A binder for this site on bacterial guanylate kinase has to suit mixed chemistry: flexible, positively charged arginines lie among acidic residues, glycine-containing loops and small hydrophobic patches. Covering that surface means burying nonpolar atoms without leaving charges and hydrogen-bonding groups unpartnered.

Target sequence: MSGAITPGQLVVLAGPAGVGKSSVVSRLREDVDQLYFSVSMTTRAPRPGEKDGVDYFFVSPEEFQASIDGGRMLEWADIHGGLQRSGTPAQPVADAAAAGRPVLIEVDLVGARNVKQALPEAHTVFLAPPSWEVLVERLTGRGTESPEVIERRLETARHELASQDEFDTVVVNEDLDAAVAAISAILRG

Starting 63-residue minibinder: SEREAEELQYLAHEIEEEMIYAAILEDFANPDLSPEEKQRRREENEARLLRFWEENPLRFFRR

Predicted structure:
Amino acid sequence: MSGAITPGQLVVLAGPAGVGKSSVVSRLREDVDQLYFSVSMTTRAPRPGEKDGVDYFFVSPEEFQASIDGGRMLEWADIHGGLQRSGTPAQPVADAAAAGRPVLIEVDLVGARNVKQALPEAHTVFLAPPSWEVLVERLTGRGTESPEVIERRLETARHELASQDEFDTVVVNEDLDAAVAAISAILRG
Amino acid sequence: SEREAEELQYLAHEIEEEMIYAAILEDFANPDLSPEEKQRRREENEARLLRFWEENPLRFFRR
């Protein structure tokens, strides 16, 4: 893992489900010239419609372990109690950074901590909802899920919001254009 | 909005997947289940997940 990454060039984006993270990422990919959006590696089977090399690099557990042993992972974690592994391949990130490209890594809270530990120069951004009430409405407004599913969503969201202090920058996603502009400014240095 | 609905759809997939994988892990850790019964329950849970994916297709995602 290279120490050649400049401040702000590599952004790690996290935020609770329902905050609008996918919309922000989609806009950043359209608006930021030369942006490298990191494709994660995973040992889970692809969902119908997912494409290898686009949505994830889908690999066997043996291939994943070989990548760990060969020092090719920027970060990785066991998922679902060890049933799966996911992580960030180091070389594509390093290649994009060496080419002077902005780099965006979208991860969960644990992934963001792991990237920051591996690359202290990474700029971590937490995308926050305008308020808890707004987020709750999005997470509970469909009416089709069981109370158990809803409660799990709310519990996860509370934990993630409670951890926003760990991030270098908190961006409130009240206005999509403003949120995208704030993160774009970081990516451009 | 349409993008907000898509994000909530991805959330629903993550939660359903988490619950199914947690069930598989619980069964695997259960000393009262034979290896054959653990495998049968895993296959049932995996079939449930495939059915969930088929009934809730991910669409309009950056393609």

All structures and outcomes here are computational predictions, and no affinity has been measured.

At the start, the binder's first helix runs from target G20 and S23 past L139 and R153 to H80, L83 and Q84. Its second helix rests W53 on target R47 and P48, and a tail follows. Each candidate is built on the running best and compared with it.

## Candidate 1: L50→D

L50→D, in the second helix, is predicted to leave binding about the same. Neither leucine nor aspartate holds a steady target contact. The pose shifts and contacts appear elsewhere, including a hydrogen bond from binder Y10 to target R47, without net benefit. The starting design stays.

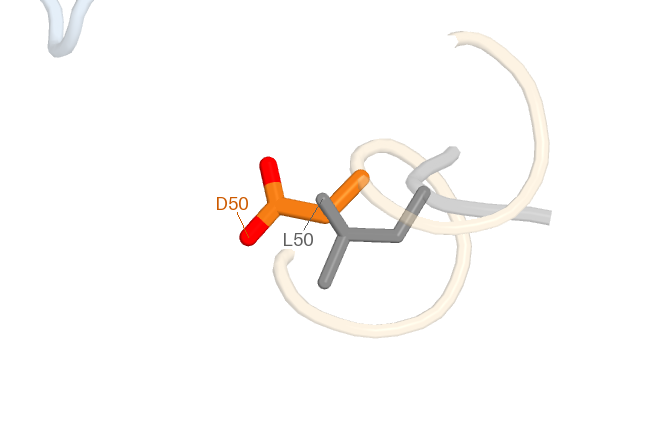
L50→D, with no target residue near enough to draw; close-ups show old side chains in gray, new ones in orange and target residues in blue. In every panel, a dashed line is a polar contact in that particular model; the text counts only contacts that most of the models share.

## Candidate 2: E18→N

Little change in affinity is expected from E18→N in the first helix. Glutamate forms a salt bridge with target R152, whereas asparagine only grazes target H80 in a shifted pose. That bridge appears dispensable here, but the replacement is not kept.

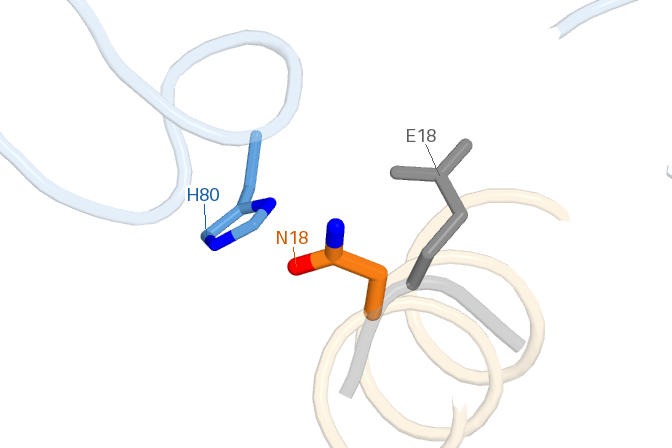
E18→N near target H80, with the old binder superimposed on the new pose.

## Candidate 3: E14→Q, F28→L, F61→P

E14→Q and F28→L in the first helix, with F61→P in the tail, are predicted to strengthen binding. Previously without steady contacts, binder position 14 now brushes target A17 and R153, and position 28 brushes L83. Proline keeps phenylalanine's light touch on target D55 but loses that on S22.

Binder E18 also gains a salt bridge with target R153, which may matter more than these faint contacts. No replacement can be credited alone, and all three enter the running best.

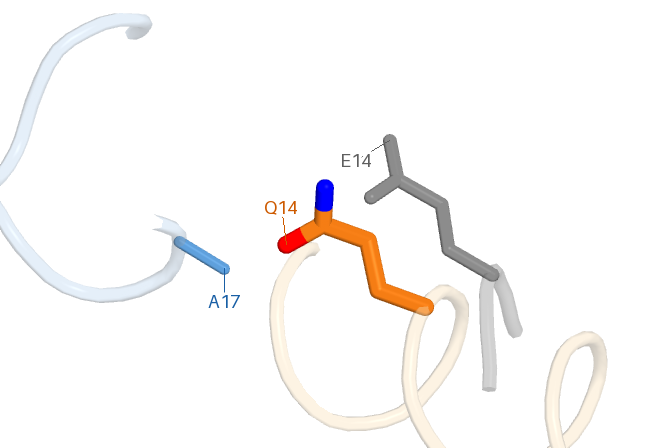
E14→Q beside target A17.

## Candidate 4: E7→M, L11→D, I15→E

Combining E7→M, L11→D and I15→E in the first helix is expected to reduce affinity sharply. No reliable pose emerges. In the running best, E7 hydrogen-bonds to target S23, L11 lies against R138 and L139, and I15 against R142, E145 and R153. Removing a polar anchor while charging two hydrophobic positions plausibly disrupts this face.

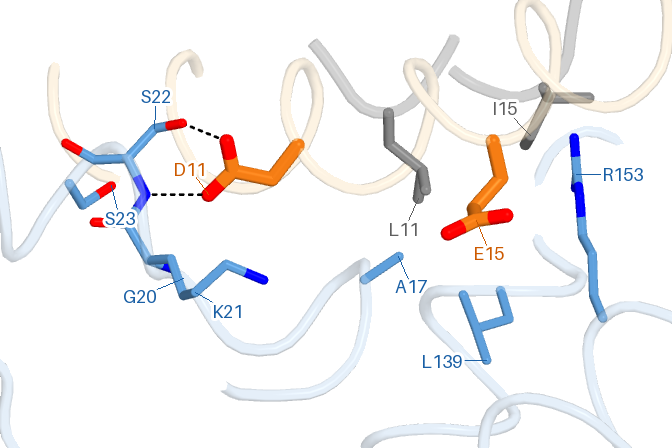
I15→E and L11→D amid target residues including A17, L139 and R153.

## Candidate 5: E18→M

With E18→M, the design is expected to be a much weaker binder. The salt bridge to target R153 gives way to glancing contacts with H80 and R153. Since asparagine is tolerated in the starting design, this position may need polarity more than charge, or the newer bridge may matter more than the original.

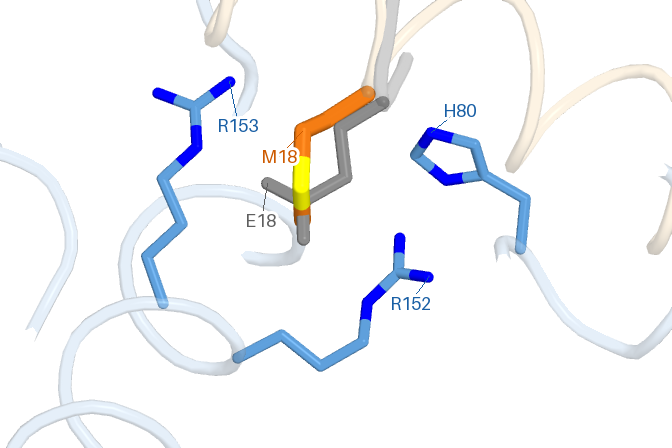
E18→M with target H80, R152 and R153.

## Candidate 6: E18→Y, Y21→L, L58→Q

E18→Y and Y21→L in the first helix, plus L58→Q in the tail, are predicted to weaken binding greatly. The candidate has no dependable pose. It gives up E18's bridge to target R153, L58's contact with R47, and the tyrosine that lies on H80 and L83 while hydrogen-bonding to Q84. Their separate costs are unresolved.

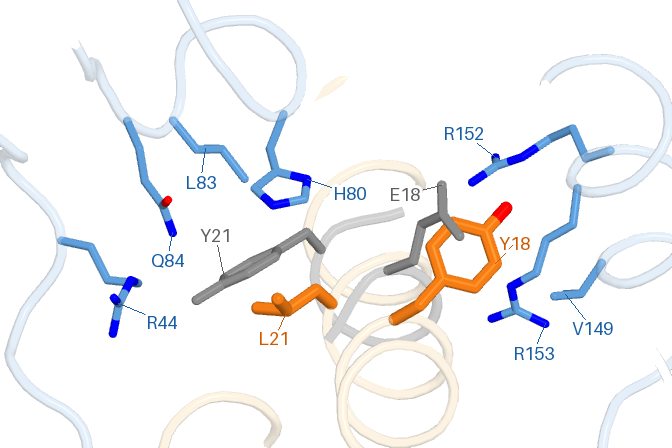
Y21→L and E18→Y, overlaid on the earlier pose, near target H80, L83, Q84 and R153.

## Candidate 7: L49→F

Predicted binding is essentially unchanged by L49→F in the second helix. The ring reaches target R47, where leucine has no steady contact, and binder E17 gains a hydrogen bond to target H80. Binder I24 leaves target L83, perhaps offsetting these gains. Leucine stays.

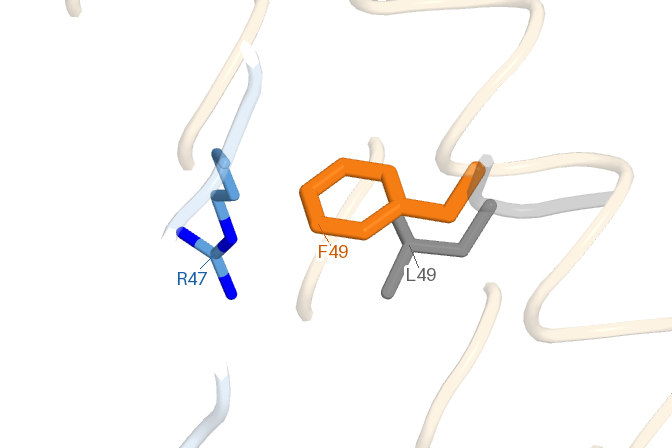
L49→F beside target R47.

## Candidate 8: E17→S, F52→L

Pairing E17→S in the first helix with F52→L in the second is expected to reduce affinity greatly. The pose becomes uncertain. Serine cannot reproduce E17's salt bridge with target R47, a likely cost. F52 has no steady target contact, although it could support the binder's own fold.

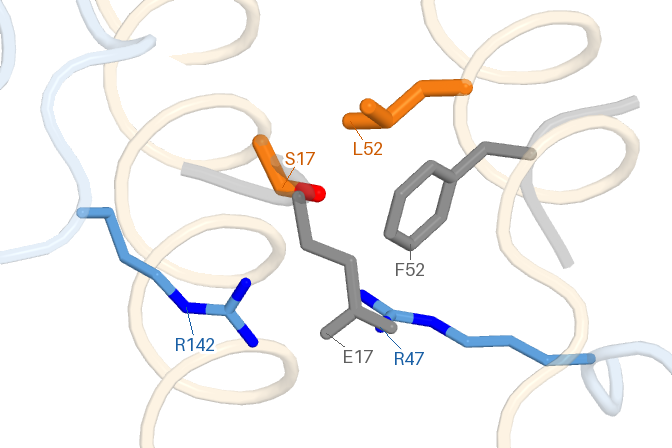
E17→S and F52→L with target R47 and R142.

## Candidate 9: Y21→E

Y21→E alone is predicted to weaken binding severely. No convincing pose remains. Glutamate can accept hydrogen bonds but has no broad ring to lay across target H80, L83 and Q84, and burying its charge there is probably costly.

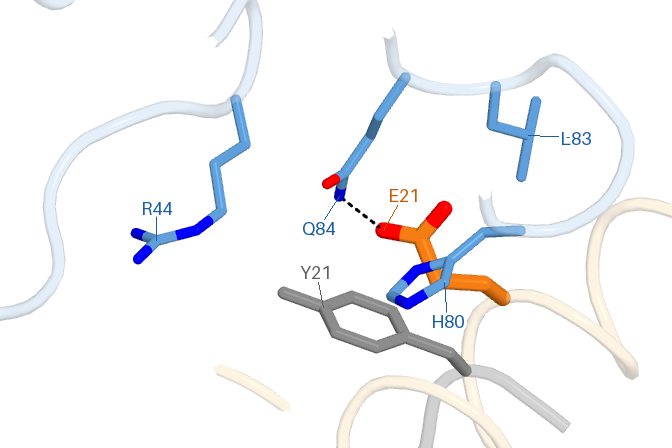
Y21→E with target R44, H80, L83 and Q84.

## Candidate 10: I15→E, E17→Y

A much weaker binder is expected from I15→E with E17→Y. Neither new side chain can be placed reliably. The pair removes hydrophobic cover from target R142, E145 and R153 along with the acid facing R47. Neighboring arginines do not necessarily invite an acid, since their long stems also offer packing surface.

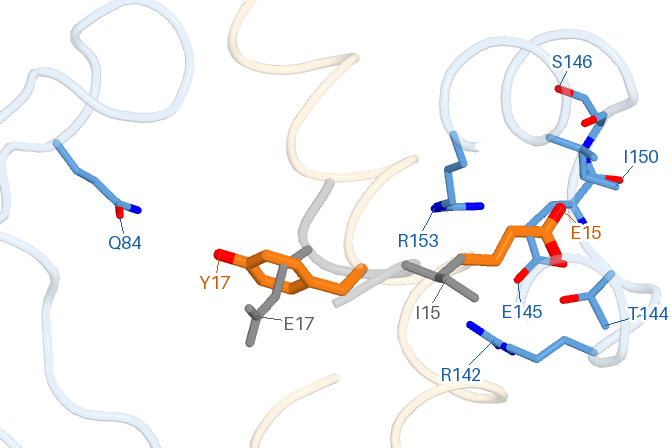
E17→Y and I15→E, overlaid on the earlier pose, near target Q84, R142, E145 and R153.

## Candidate 11: Q14→R, E17→A

Together, Q14→R and E17→A are expected to reduce affinity steeply. The binding arrangement is unresolved. Alanine cannot bridge to target R47, while arginine adds positive charge where glutamine skims target A17 and R153. Both changes plausibly worsen the match to this basic surface.

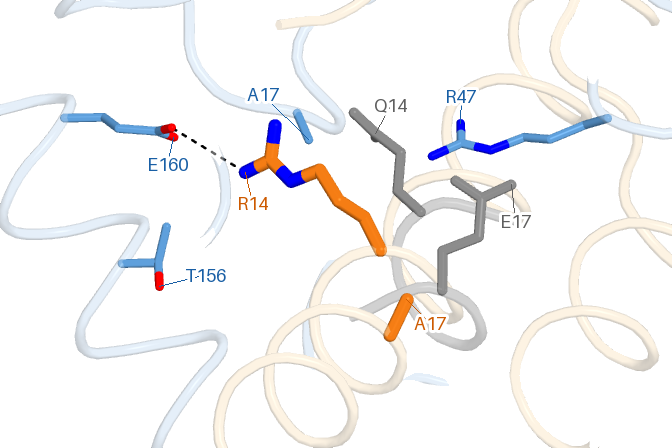
Q14→R and E17→A with target A17, R47, T156 and E160.

## Candidate 12: L11→Y, Q14→L, R48→E

L11→Y and Q14→L in the first helix, with R48→E in the second, are predicted to weaken binding. The pose shifts: Y11 meets target A17 instead of R138 and L139, and L14 grazes R47 instead of A17 and R153. Binder position 48 has no steady contact either way. Binder E7 trades its hydrogen bond to target S23 for one to the K21 backbone. The bulkier tyrosine may displace the helix, though its effect is not isolated.

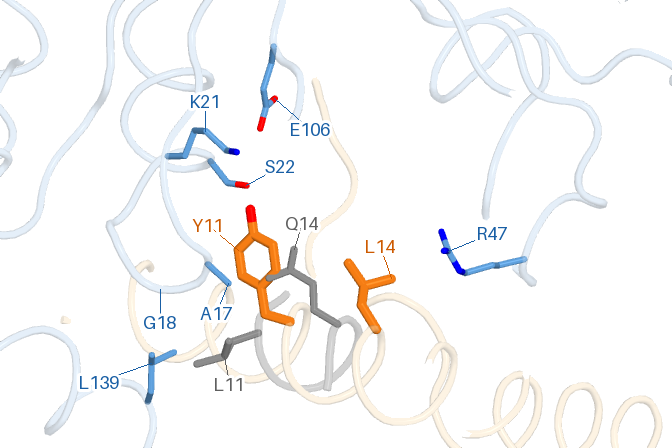
L11→Y and Q14→L near target A17, R47 and L139.

## Candidate 13: Y21→T

For Y21→T, the prediction is a much weaker binder. Threonine still contacts target H80 and L83 but loses both packing and hydrogen bonding with Q84. A new hydrogen bond from binder R3 to target S26 does not compensate. Alongside the leucine and glutamate variants, this suggests that position 21 needs tyrosine's combination of ring and far-reaching hydroxyl.

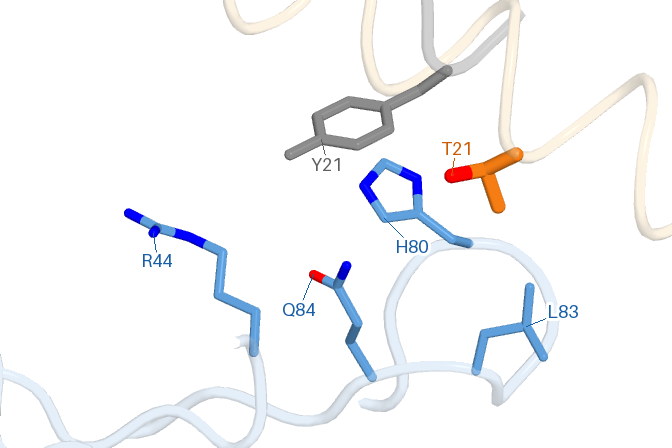
Y21→T with target R44, H80, L83 and Q84.

## Candidate 14: I15→M, E17→F, L25→E

The first-helix replacements I15→M, E17→F and L25→E are predicted to weaken binding drastically. No trustworthy pose results. Methionine preserves the hydrophobic character facing target R153, but phenylalanine removes the bridge to R47, and glutamate puts charge where leucine rests on G81 and L83. Either of the latter changes could be responsible.

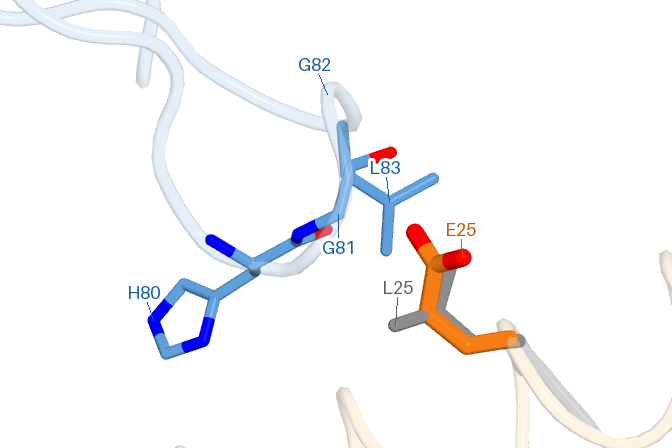
L25→E, overlaid on the earlier pose, beside target H80, G81, G82 and L83.

## Candidate 15: R3→V, E7→Q, E17→D

Affinity is expected to fall with R3→V, E7→Q and E17→D, all in the first helix. Valine contacts target L176, ending arginine's close approach to the like-charged R27. Q7 still rests on target G20 and S23 but hydrogen-bonds to R138 instead of S23. D17 retains the bridge to R47. Losing the S23 bond may contribute, but the contacts do not clearly explain the decline.

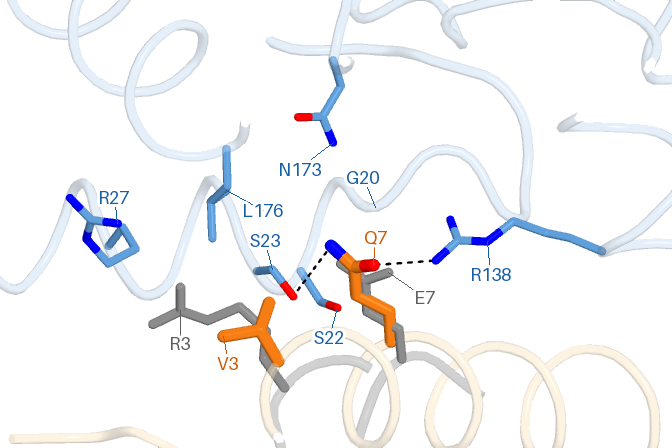
E7→Q and R3→V near target G20, S23, R27, R138 and L176.

## Candidate 16: E17→D, L50→D

Combining E17→D with L50→D is expected to enhance affinity. Binder position 17 exchanges its bridge to target R47 for a hydrogen bond to H80. D50 takes over R47 and packs against P48, which leucine only brushes. Binder Y21 also gains a hydrogen bond to R47, while L25 settles on target H80 and L28 replaces I24 against L83.

Neither aspartate brings a predicted gain in its earlier setting, so they may cooperate, although those backgrounds differ. Both join the running best.

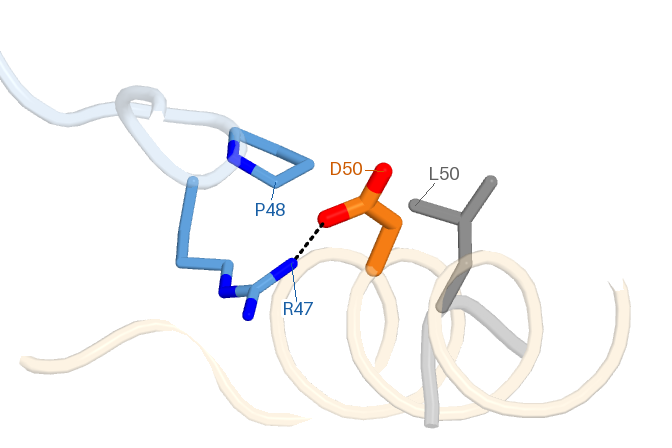
L50→D with target R47 and P48.

## Candidate 17: R62→L

In the tail, R62→L is predicted to strengthen binding. Arginine only skims target R29, D55 and E106, whereas leucine nestles against K21, S22 and E106. Binder F60 gains packing on target S22 and V25, and R59 hydrogen-bonds to S26. Binder E7 loses packing on target S23, and R63 loses a backbone hydrogen bond to R29. A compact, uncharged side chain seems to seat the tail better beside the target lysine, and it is kept.

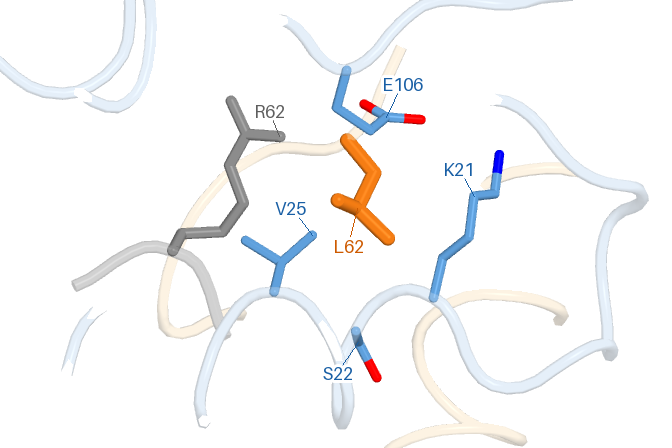
R62→L with target K21, S22, V25 and E106, the old binder superimposed on the new pose.

## What this target wants

Candidate 17 is the overall best, carrying E14→Q, E17→D, F28→L, L50→D, F61→P and R62→L. It has a confidently modelled interface and is expected to be a much stronger binder than the start.

Final sequence: SEREAEELQYLAHQIEDEMIYAAILEDLANPDLSPEEKQRRREENEARLDRFWEENPLRFPLR

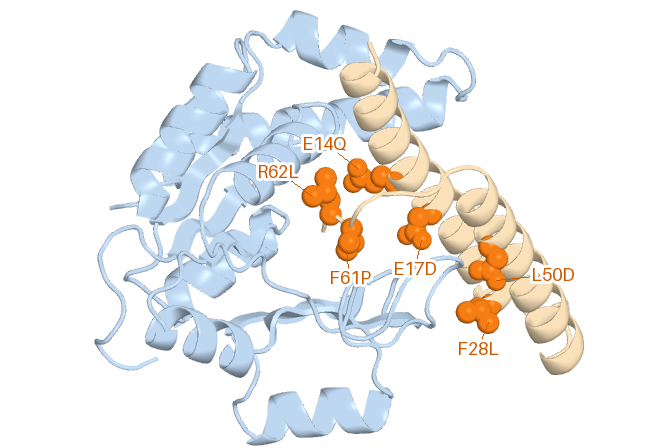
The final complex, with the target pale blue, the binder pale orange and side chains that differ from the start as orange spheres.

The predictions favor tyrosine at binder position 21, covering target H80 and L83 and hydrogen-bonding to Q84 and R47. They also favor an acid facing target R47, supplied finally by binder D50 and E46 with W53 packed alongside, while D17 engages H80. In the tail, leucine at 62 suits target K21, S22 and E106, flanked by binder F60 against target V25 and F37, and R63 bridging to target E75.

Combined replacements give less certain support for keeping E7 beside target S22 and S23, and aliphatic residues at binder positions 11, 15 and 25, against target L139, R153 and L83 respectively. The predictions argue against charging those aliphatic positions, removing the acid at 17, placing a bulky hydrophobic residue at 18, or giving up the tyrosine at 21.